Biochemist: The target is the ferrous iron transporter FeoA-like domain-containing protein from Erysipelotrichaceae.

Target sequence, possibly one domain of it: MPLIFVKPLENCVITKIRGQDKDLKHLRSLGLIERTPVRVLQSCRRNMIIEIRSSRLALDSRLAKRIEVELTD

Starting minibinder: SMRLEKIREIVRQVIKRLKKADPSYDFEFDEDEAEEFLEILKKFVEKDKSKSPKIRKFKKALEKALEEAEEEVLN

The two are predicted to dock like this:
Amino acid sequence: MPLIFVKPLENCVITKIRGQDKDLKHLRSLGLIERTPVRVLQSCRRNMIIEIRSSRLALDSRLAKRIEVELTD
Amino acid sequence: SMRLEKIREIVRQVIKRLKKADPSYDFEFDEDEAEEFLEILKKFVEKDKSKSPKIRKFKKALEKALEEAEEEVLN
């Protein structure tokens, strides 16, 4: 499921990240890699706020569509 | 090109239909990346095996939105 469609206050885990450019390298340097737990805190038209490794990160919607996740209970 | 514009319109229609089904789907996409986004959506519908009721419900809504959007734009 693309991360852009995950609703606020849901927990998920990253299963795949698409891209082969600077954006992909940037995402990986922030710790957005496969098997990483993510919680969506807020969703807006242009971005979302996510929690990853106890940190909060603003993620542009263009990048959020490239991250595939599985919802966790 | 006309092909690229049709792809953009398909994605616009998919998002419109998803938002109509669930108003919490209120986001923008980069229209220059519409072809990649459409491919992501189609691969999710084709290949996702999740048993989560929430993901299955979303998958069904997306599959319907894709089918209807393509029919509307492509006739």
């Amino acid at each position: 499921m693309p991360l852009i469609f995950v609703k606020p206050l849901e927990n998920c885990v990253i299963t795949k990240i698409r891209g082969q450019d600077k954006d992909l390298k940037h995402l990986r340097s922030l710790g957005l890699i496969e098997r990483t737990p993510v919680r969506v805190l807020q969703s807006c038209r242009r971005n979302m706020i996510i929690e990853i490794r106890s940190s909060r990160l603003a993620l542009d919607s263009r990048l959020a569509k490239r991250i595939e996740v599985e919802l966790t209970d | 090109s006309m092909r690229l514009e049709k792809i953009r319109e398909i994605v616009r229609q998919v998002i419109k239909r998803l938002k109509k089904a669930d108003p919490s789907y209120d986001f923008e996409f980069d229209e220059d990346e519409a072809e990649e986004f459409l491919e992501i959506l189609k691969k999710f519908v084709e290949k996702d095996k999740s048993k989560s009721p929430k993901i299955r419900k979303f998958k069904k809504a997306l599959e319907k939105a894709l089918e209807e959007a393509e029919e509307e734009v492509l006739n």

Structural biologist: Every structure and binding outcome we discuss is a computed prediction, not a measurement.

Biochemist: The starting design is our reference until a candidate beats it. Binder loop residue D22 forms a salt bridge with target K7. Is D22W favourable?

Structural biologist: No, it is predicted to be unfavourable. No reliable bound structure emerges, but tryptophan cannot supply the charge that pairs with the lysine, which may be the cost.

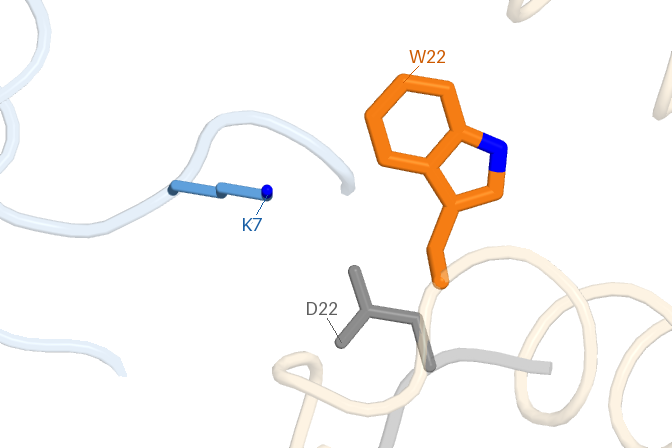
D22W beside target K7, with the old side chain gray, the new one orange and the target blue. In every panel, a dashed line is a polar contact in that particular model; the discussion ignores those that don't recur across predictions.

Biochemist: L18, in the binder's first helix, rests against target F5. Does L18M enhance affinity?

Structural biologist: No, predicted affinity is diminished. The binder's placement becomes uncertain, so I can only suggest that flexible methionine fits less snugly than branched leucine.

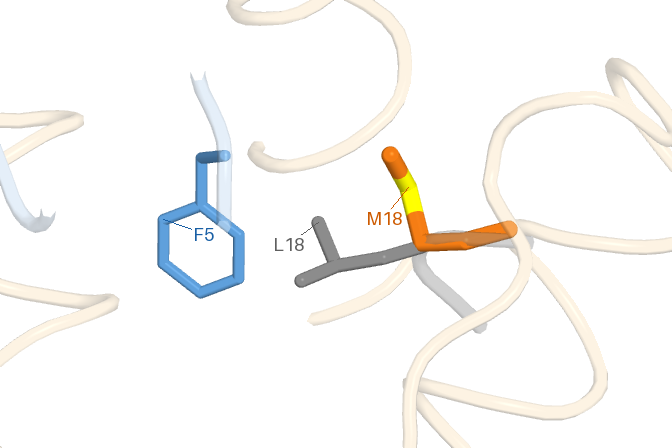
L18M beside target F5.

Biochemist: K54, in the binder's third helix, pairs with target E10 and touches L71. What consequence does K54R have?

Structural biologist: Predicted binding becomes much stronger, and this candidate becomes the reference. Arginine keeps the E10 bridge, hydrogen-bonds to the backbone of target F5 and lies against target K7 despite their like charges. Its broad guanidinium group probably helps by engaging a carboxylate and the backbone together.

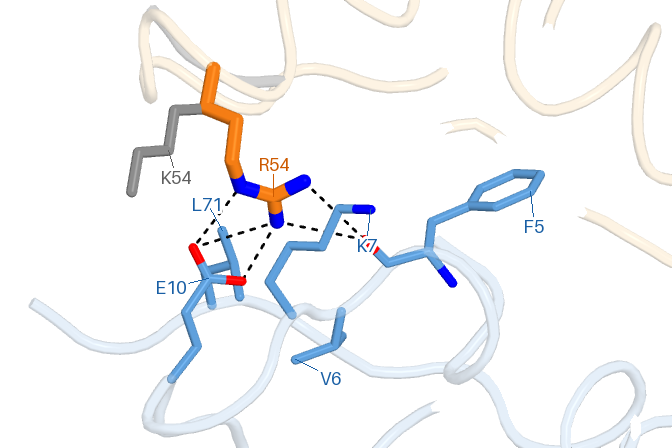
K54R with target F5, V6, K7, E10 and L71, the old binder overlaid on the new pose.

Biochemist: Binder D26 pairs with target R45, binder K43 sits near the target's positive K16 and R18, and R54 holds those new contacts. With D26E, K43D and R54N, does it bind more or less avidly?

Structural biologist: Far less avidly, by prediction, and without a trustworthy pose. Short, neutral asparagine probably cannot replace arginine, though the other edits may contribute.

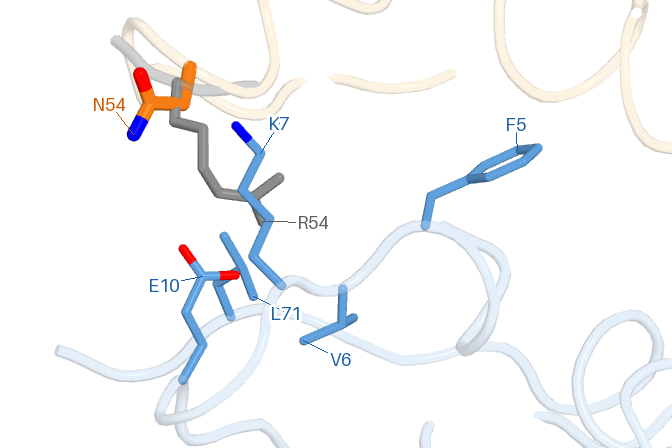
R54N with target F5, V6, K7, E10 and L71.

Biochemist: In the binder's loop, D26 pairs with target R45 and E28 with R46, while binder E9 makes no lasting contact. Do E9K, D26K and E28D help or harm?

Structural biologist: They harm predicted binding. Binder K9 stays unengaged, K26 touches target C44, and D28 switches to R45, leaving R46. Having one short acid serve neighbouring arginines may explain the decline.

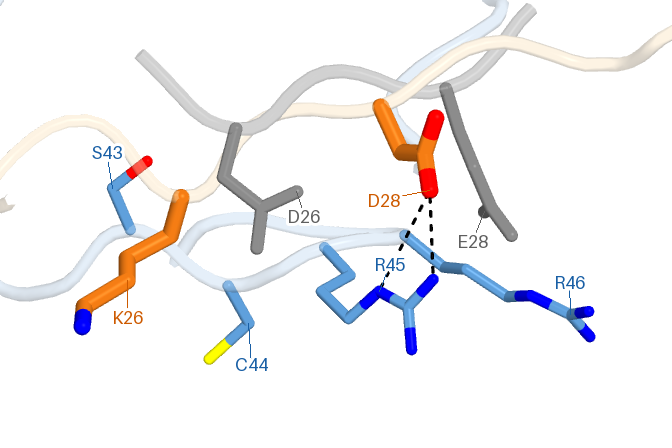
E28D and D26K with target S43, C44, R45 and R46.

Biochemist: I55, in the binder's third helix, nestles against target M1 and L71. If we make I55Y, do we lose affinity?

Structural biologist: Yes, predicted affinity falls. Tyrosine touches the same residues, so its partners don't explain the loss. Contacts elsewhere rearrange, perhaps to accommodate the larger ring.

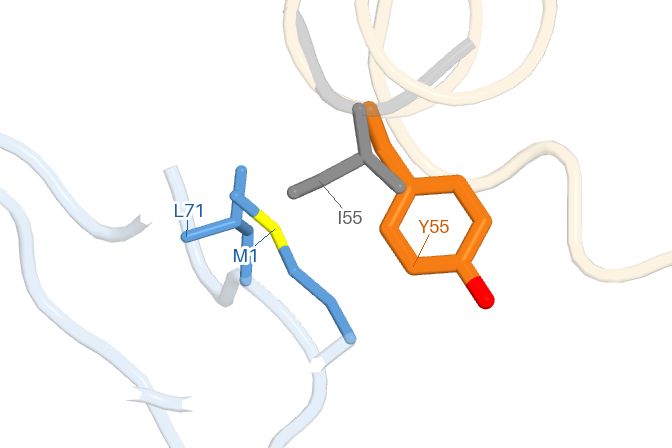
I55Y with target M1 and L71, the old binder overlaid on the new pose.

Biochemist: In the binder's second helix, E36 pairs with target R66 and F37 lies against I4 and K65. In its third, F58 meets target F5. Are E36R, F37W and F58Q favourable together?

Structural biologist: No, the prediction is strongly unfavourable. W37 and Q58 keep their partners, but R36 loses the bridge and approaches target R18. Charge repulsion and a polar glutamine against the F5 ring are both plausible causes.

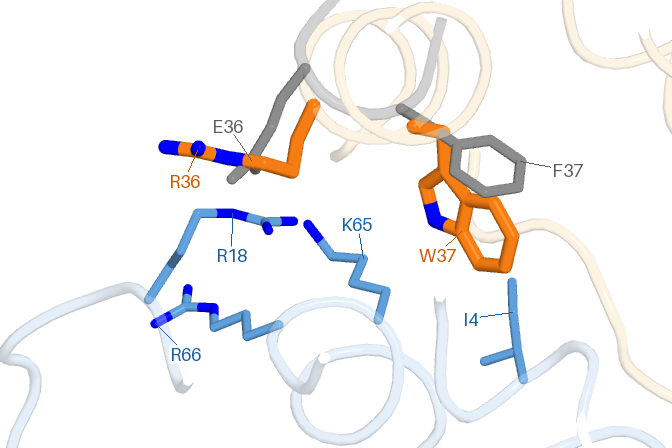
F37W and E36R with target I4, R18, K65 and R66.

Biochemist: Binder F44, in the second helix, covers target M1 and F5. Binder F58 also meets F5, while R54 links its backbone with E10. Do F44W, R54M and F58V enhance affinity?

Structural biologist: No, computed affinity is greatly diminished. W44 and V58 still reach F5, but M54 touches only target L71. Losing arginine's polar bonds probably matters, although this combination cannot isolate that effect.

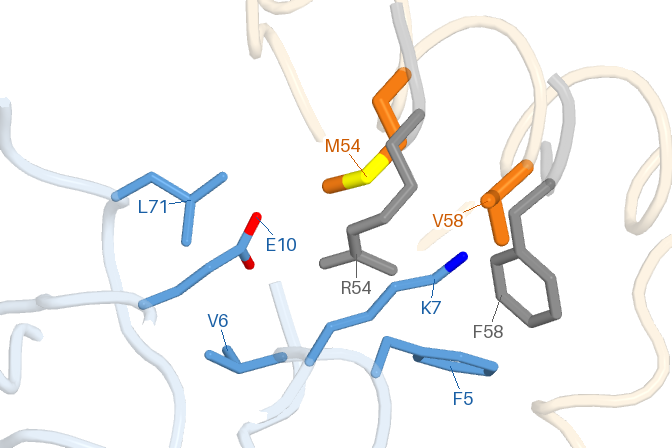
R54M and F58V with target F5, V6, K7, E10 and L71.

Biochemist: Binder loop residues D26 and E33 pair with target R45 and R66 respectively, and binder F27 meets target F5. What follows from D26K, F27D and E33D?

Structural biologist: Modelled binding becomes much weaker, and the binder shifts. D33 bridges to target K65 and R66, K26 trades its salt bridge for backbone bonds to target C44 and N47, and D27 disengages. Stripping hydrophobic cover from F5 and an acid from R45 could both hurt.

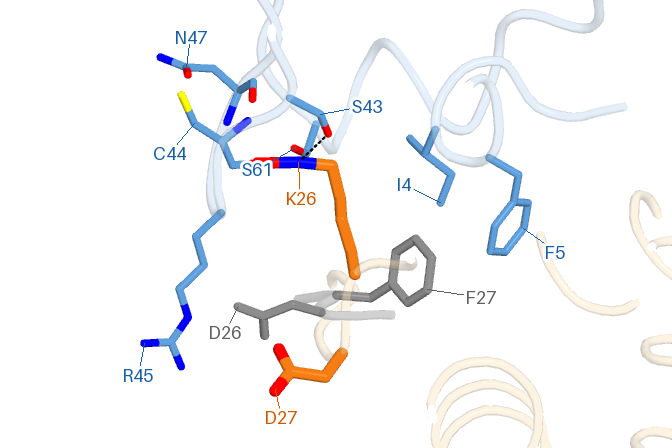
D26K and F27D with target I4, F5, C44, R45 and N47.

Biochemist: Binder F58 lies against target F5. Does F58Y alone bind more or less avidly than the reference?

Structural biologist: Much less avidly, according to the prediction. Tyrosine holds no stable contact with the target here. It adds only a hydroxyl, suggesting that this hydrophobic spot accommodates a polar tip poorly.

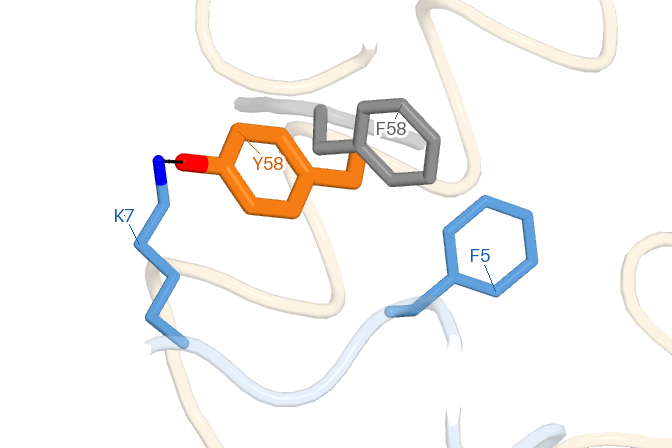
F58Y with target F5 and K7.

Biochemist: Binder F44, I55 and F58 together cover target M1, F5 and L71. Tell me plainly whether F44V, I55T and F58Y help or harm.

Structural biologist: They harm predicted binding severely. In a shifted pose, V44 touches target P2, T55 meets E70 and bonds to the L71 backbone, and Y58 does reach M1 and F5. Smaller or more polar side chains probably seal this patch less well.

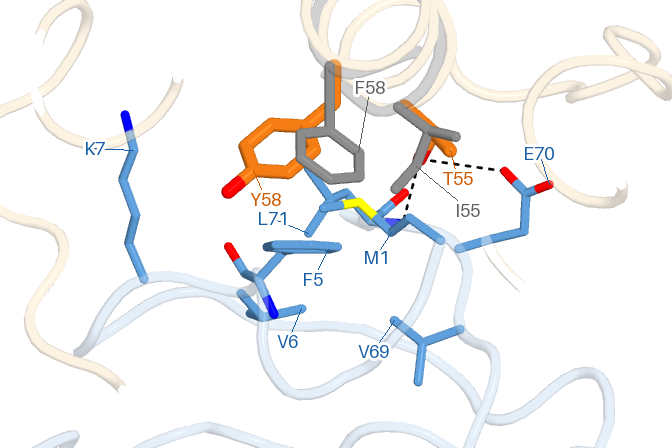
I55T and F58Y with target M1, F5, E70 and L71, the old binder overlaid on the new pose.

Biochemist: Binder F27 touches target F5, E28 pairs with target R46, and K43 sits near target K16 and R18. With F27S, E28K and K43G, do we lose affinity?

Structural biologist: Yes, predicted affinity falls sharply. The binder moves, with S27 grazing target R45, K28 bonding to target S43 and the I4 backbone, and G43 out of contact. Lost packing, charge reversal and a helix-loosening glycine could each contribute.

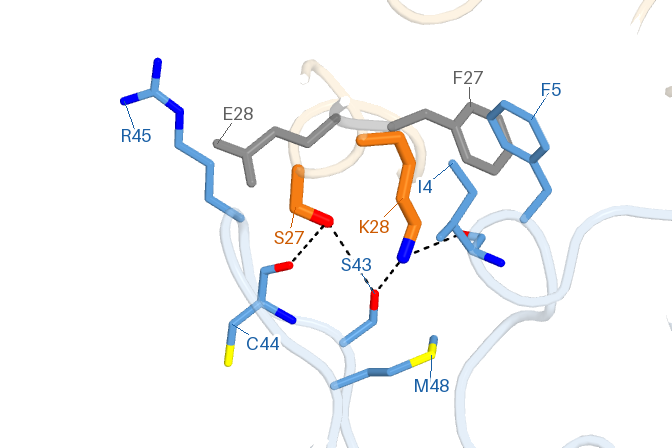
E28K and F27S with target I4, F5, S43 and R45, the old binder overlaid on the new pose.

Biochemist: Binder D26 pairs with target R45, binder K42 has no regular partner, and binder loop residue S52 brushes target L71. Are D26Y, K42L and S52H favourable?

Structural biologist: No, they are predicted to be very unfavourable. H52 settles against L71, but neither Y26 nor L42 engages the target, and binder E28 loses R46, which pairs with binder D30 instead. I suspect the disrupted acidic loop.

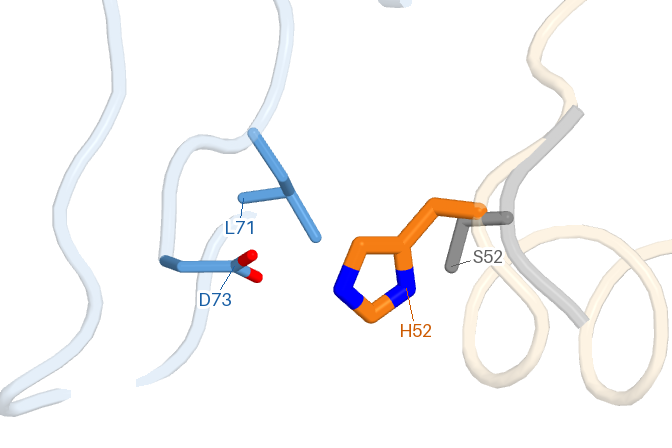
S52H with target L71 and D73, the old binder overlaid on the new pose.

Biochemist: Binder E36 forms a salt bridge with target R66. Does E36D enhance affinity?

Structural biologist: No, predicted affinity is comparable, and the reference keeps E36. The shorter acid scarcely reaches R66, so this bridge seems dispensable, perhaps because binder E33 also pairs with that arginine.

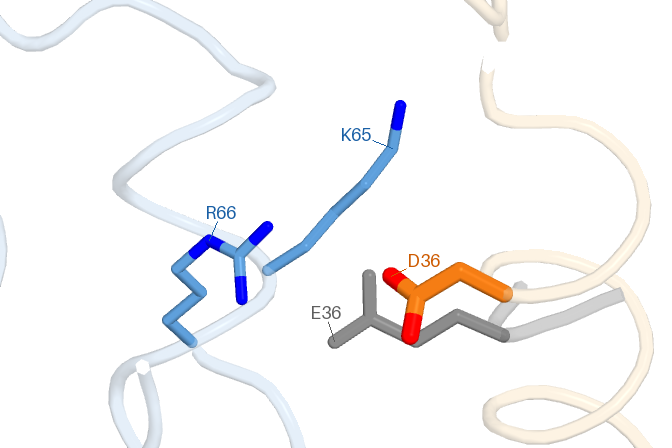
E36D with target K65 and R66.

Biochemist: Binder E28, E36 and R54 pair with target R46, R66 and E10 respectively. What consequence do E28F, E36R and R54H have?

Structural biologist: Binding is expected to become far weaker. F28 lies along target R45 and R46 without balancing their charge, R36 faces positive R66, and H54 hydrogen-bonds to E10 but misses the F5 backbone. Lost charge pairing is the likely common thread.

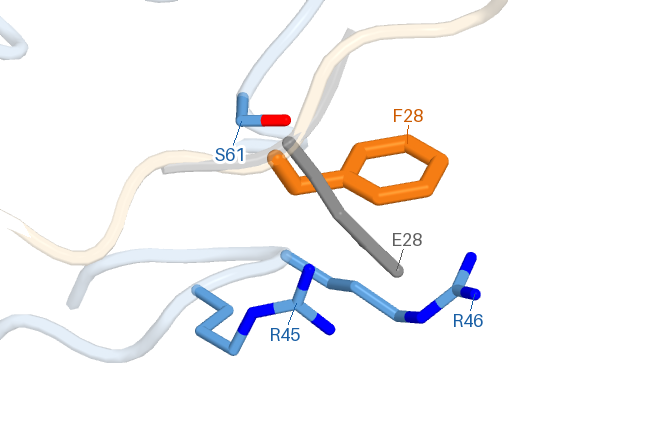
E28F with target R45, R46 and S61.

Biochemist: Binder F27 leans on target F5. Does F27V bind more or less avidly?

Structural biologist: About equally avidly in the prediction, so the reference stands. Valine touches both I4 and F5 on the target, suggesting that a hydrophobic side chain suffices here without a ring.

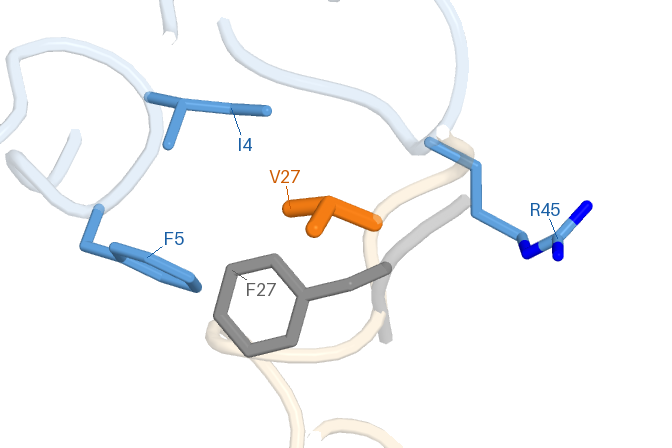
F27V with target I4, F5 and R45.

Biochemist: Binder loop residue D48 only grazes target M1. Does D48A help or harm?

Structural biologist: It harms predicted binding. Alanine makes no persistent contact, but losing such a faint touch explains little. The effect may be indirect, through the loop's shape.

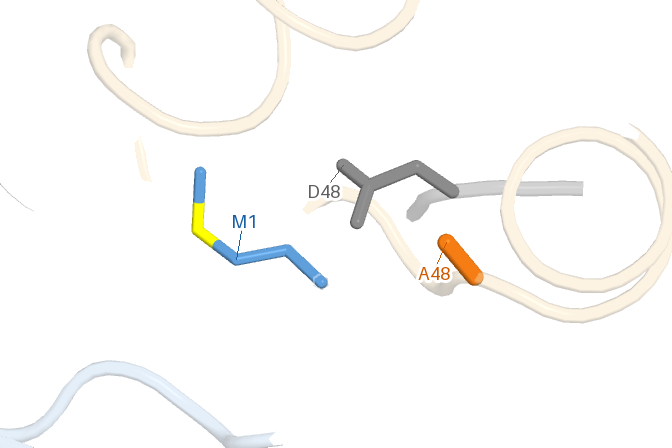
D48A beside target M1.

Biochemist: Binder F27 meets target F5, E28 lies along target R45 and R46, and R54 holds target E10 and the F5 backbone. Do F27M, E28L and R54W cost affinity?

Structural biologist: Yes, computed affinity falls steeply, with no dependable pose to inspect. Replacing two salt-bridging residues with hydrophobic ones is a plausible cause.

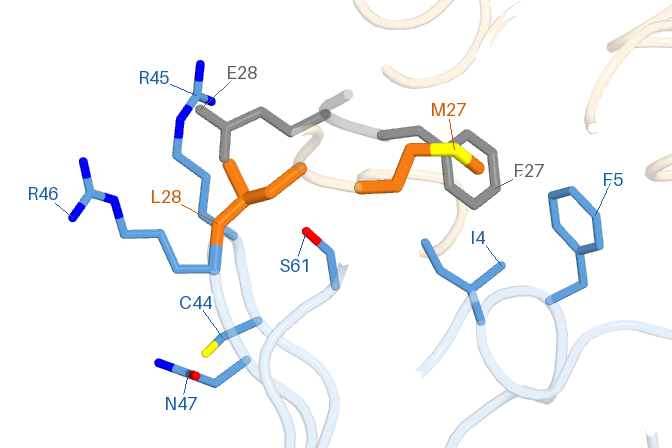
E28L and F27M with target I4, F5, R45, R46 and S61.

Biochemist: Binder F27 touches target F5, S52 skims target L71, and E46, in the binder's second helix, has no steady partner. Are F27V, E46K and S52H favourable?

Structural biologist: Yes, they are predicted to be favourable, and this candidate becomes the reference. V27 meets target I4 and F5, while H52 rests on L71 and hydrogen-bonds to the backbone of target D73. Binder K46 remains unengaged. Since F27V alone is neutral, histidine's added contacts are a tempting explanation, but neither S52H nor E46K appears alone, and S52H also occurs in a much poorer candidate.

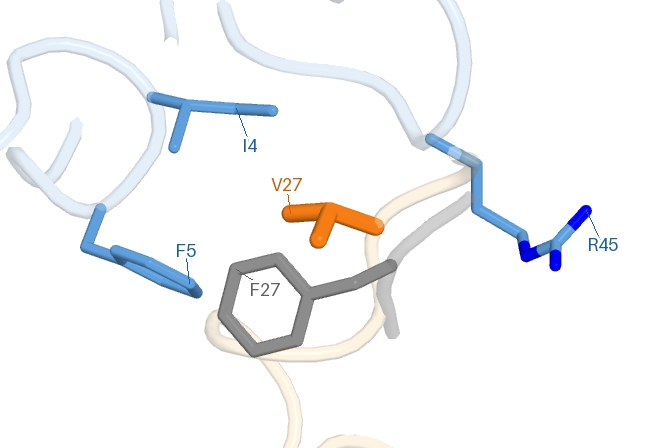
F27V with target I4, F5 and R45.

Biochemist: Which design ranks highest overall?

Structural biologist: That one, carrying F27V, E46K, S52H and K54R. It is predicted to bind far better than the start, with a confidently modelled interface.

Its sequence: SMRLEKIREIVRQVIKRLKKADPSYDVEFDEDEAEEFLEILKKFVKKDKSKHPRIRKFKKALEKALEEAEEEVLN

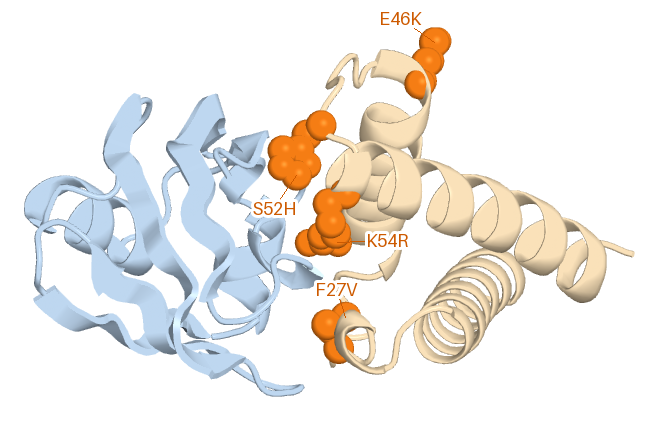
The final complex, with the target pale blue, the binder pale orange and side chains that differ from the start as orange spheres.

Biochemist: What does this target want from a binder?

Structural biologist: The predictions favour a hydrophobic cradle around target F5, built from binder I15, L18, Y25, V27, F37, L41 and F58, with F44 and I55 extending it over target M1, P2 and L71. Position 27 accepts valine or phenylalanine, whereas methionine at 18 and tyrosine at 55 or especially 58 fare worse.

Around that patch, they favour arginine at binder position 54, the clearest single gain, reaching target E10 and the F5 backbone. They also favour acids facing the target's positive residues: binder D22 at K7, D26 and E28 at R45 and R46, and E33 and E36 at K65 and R66, with aspartate tolerated at 36. Binder D48 is worth keeping, and histidine at 52 may help at the edge.

Candidates that remove or reverse those charges, or put polar groups into the cradle, are predicted to bind less well, though much of that evidence comes from combined edits.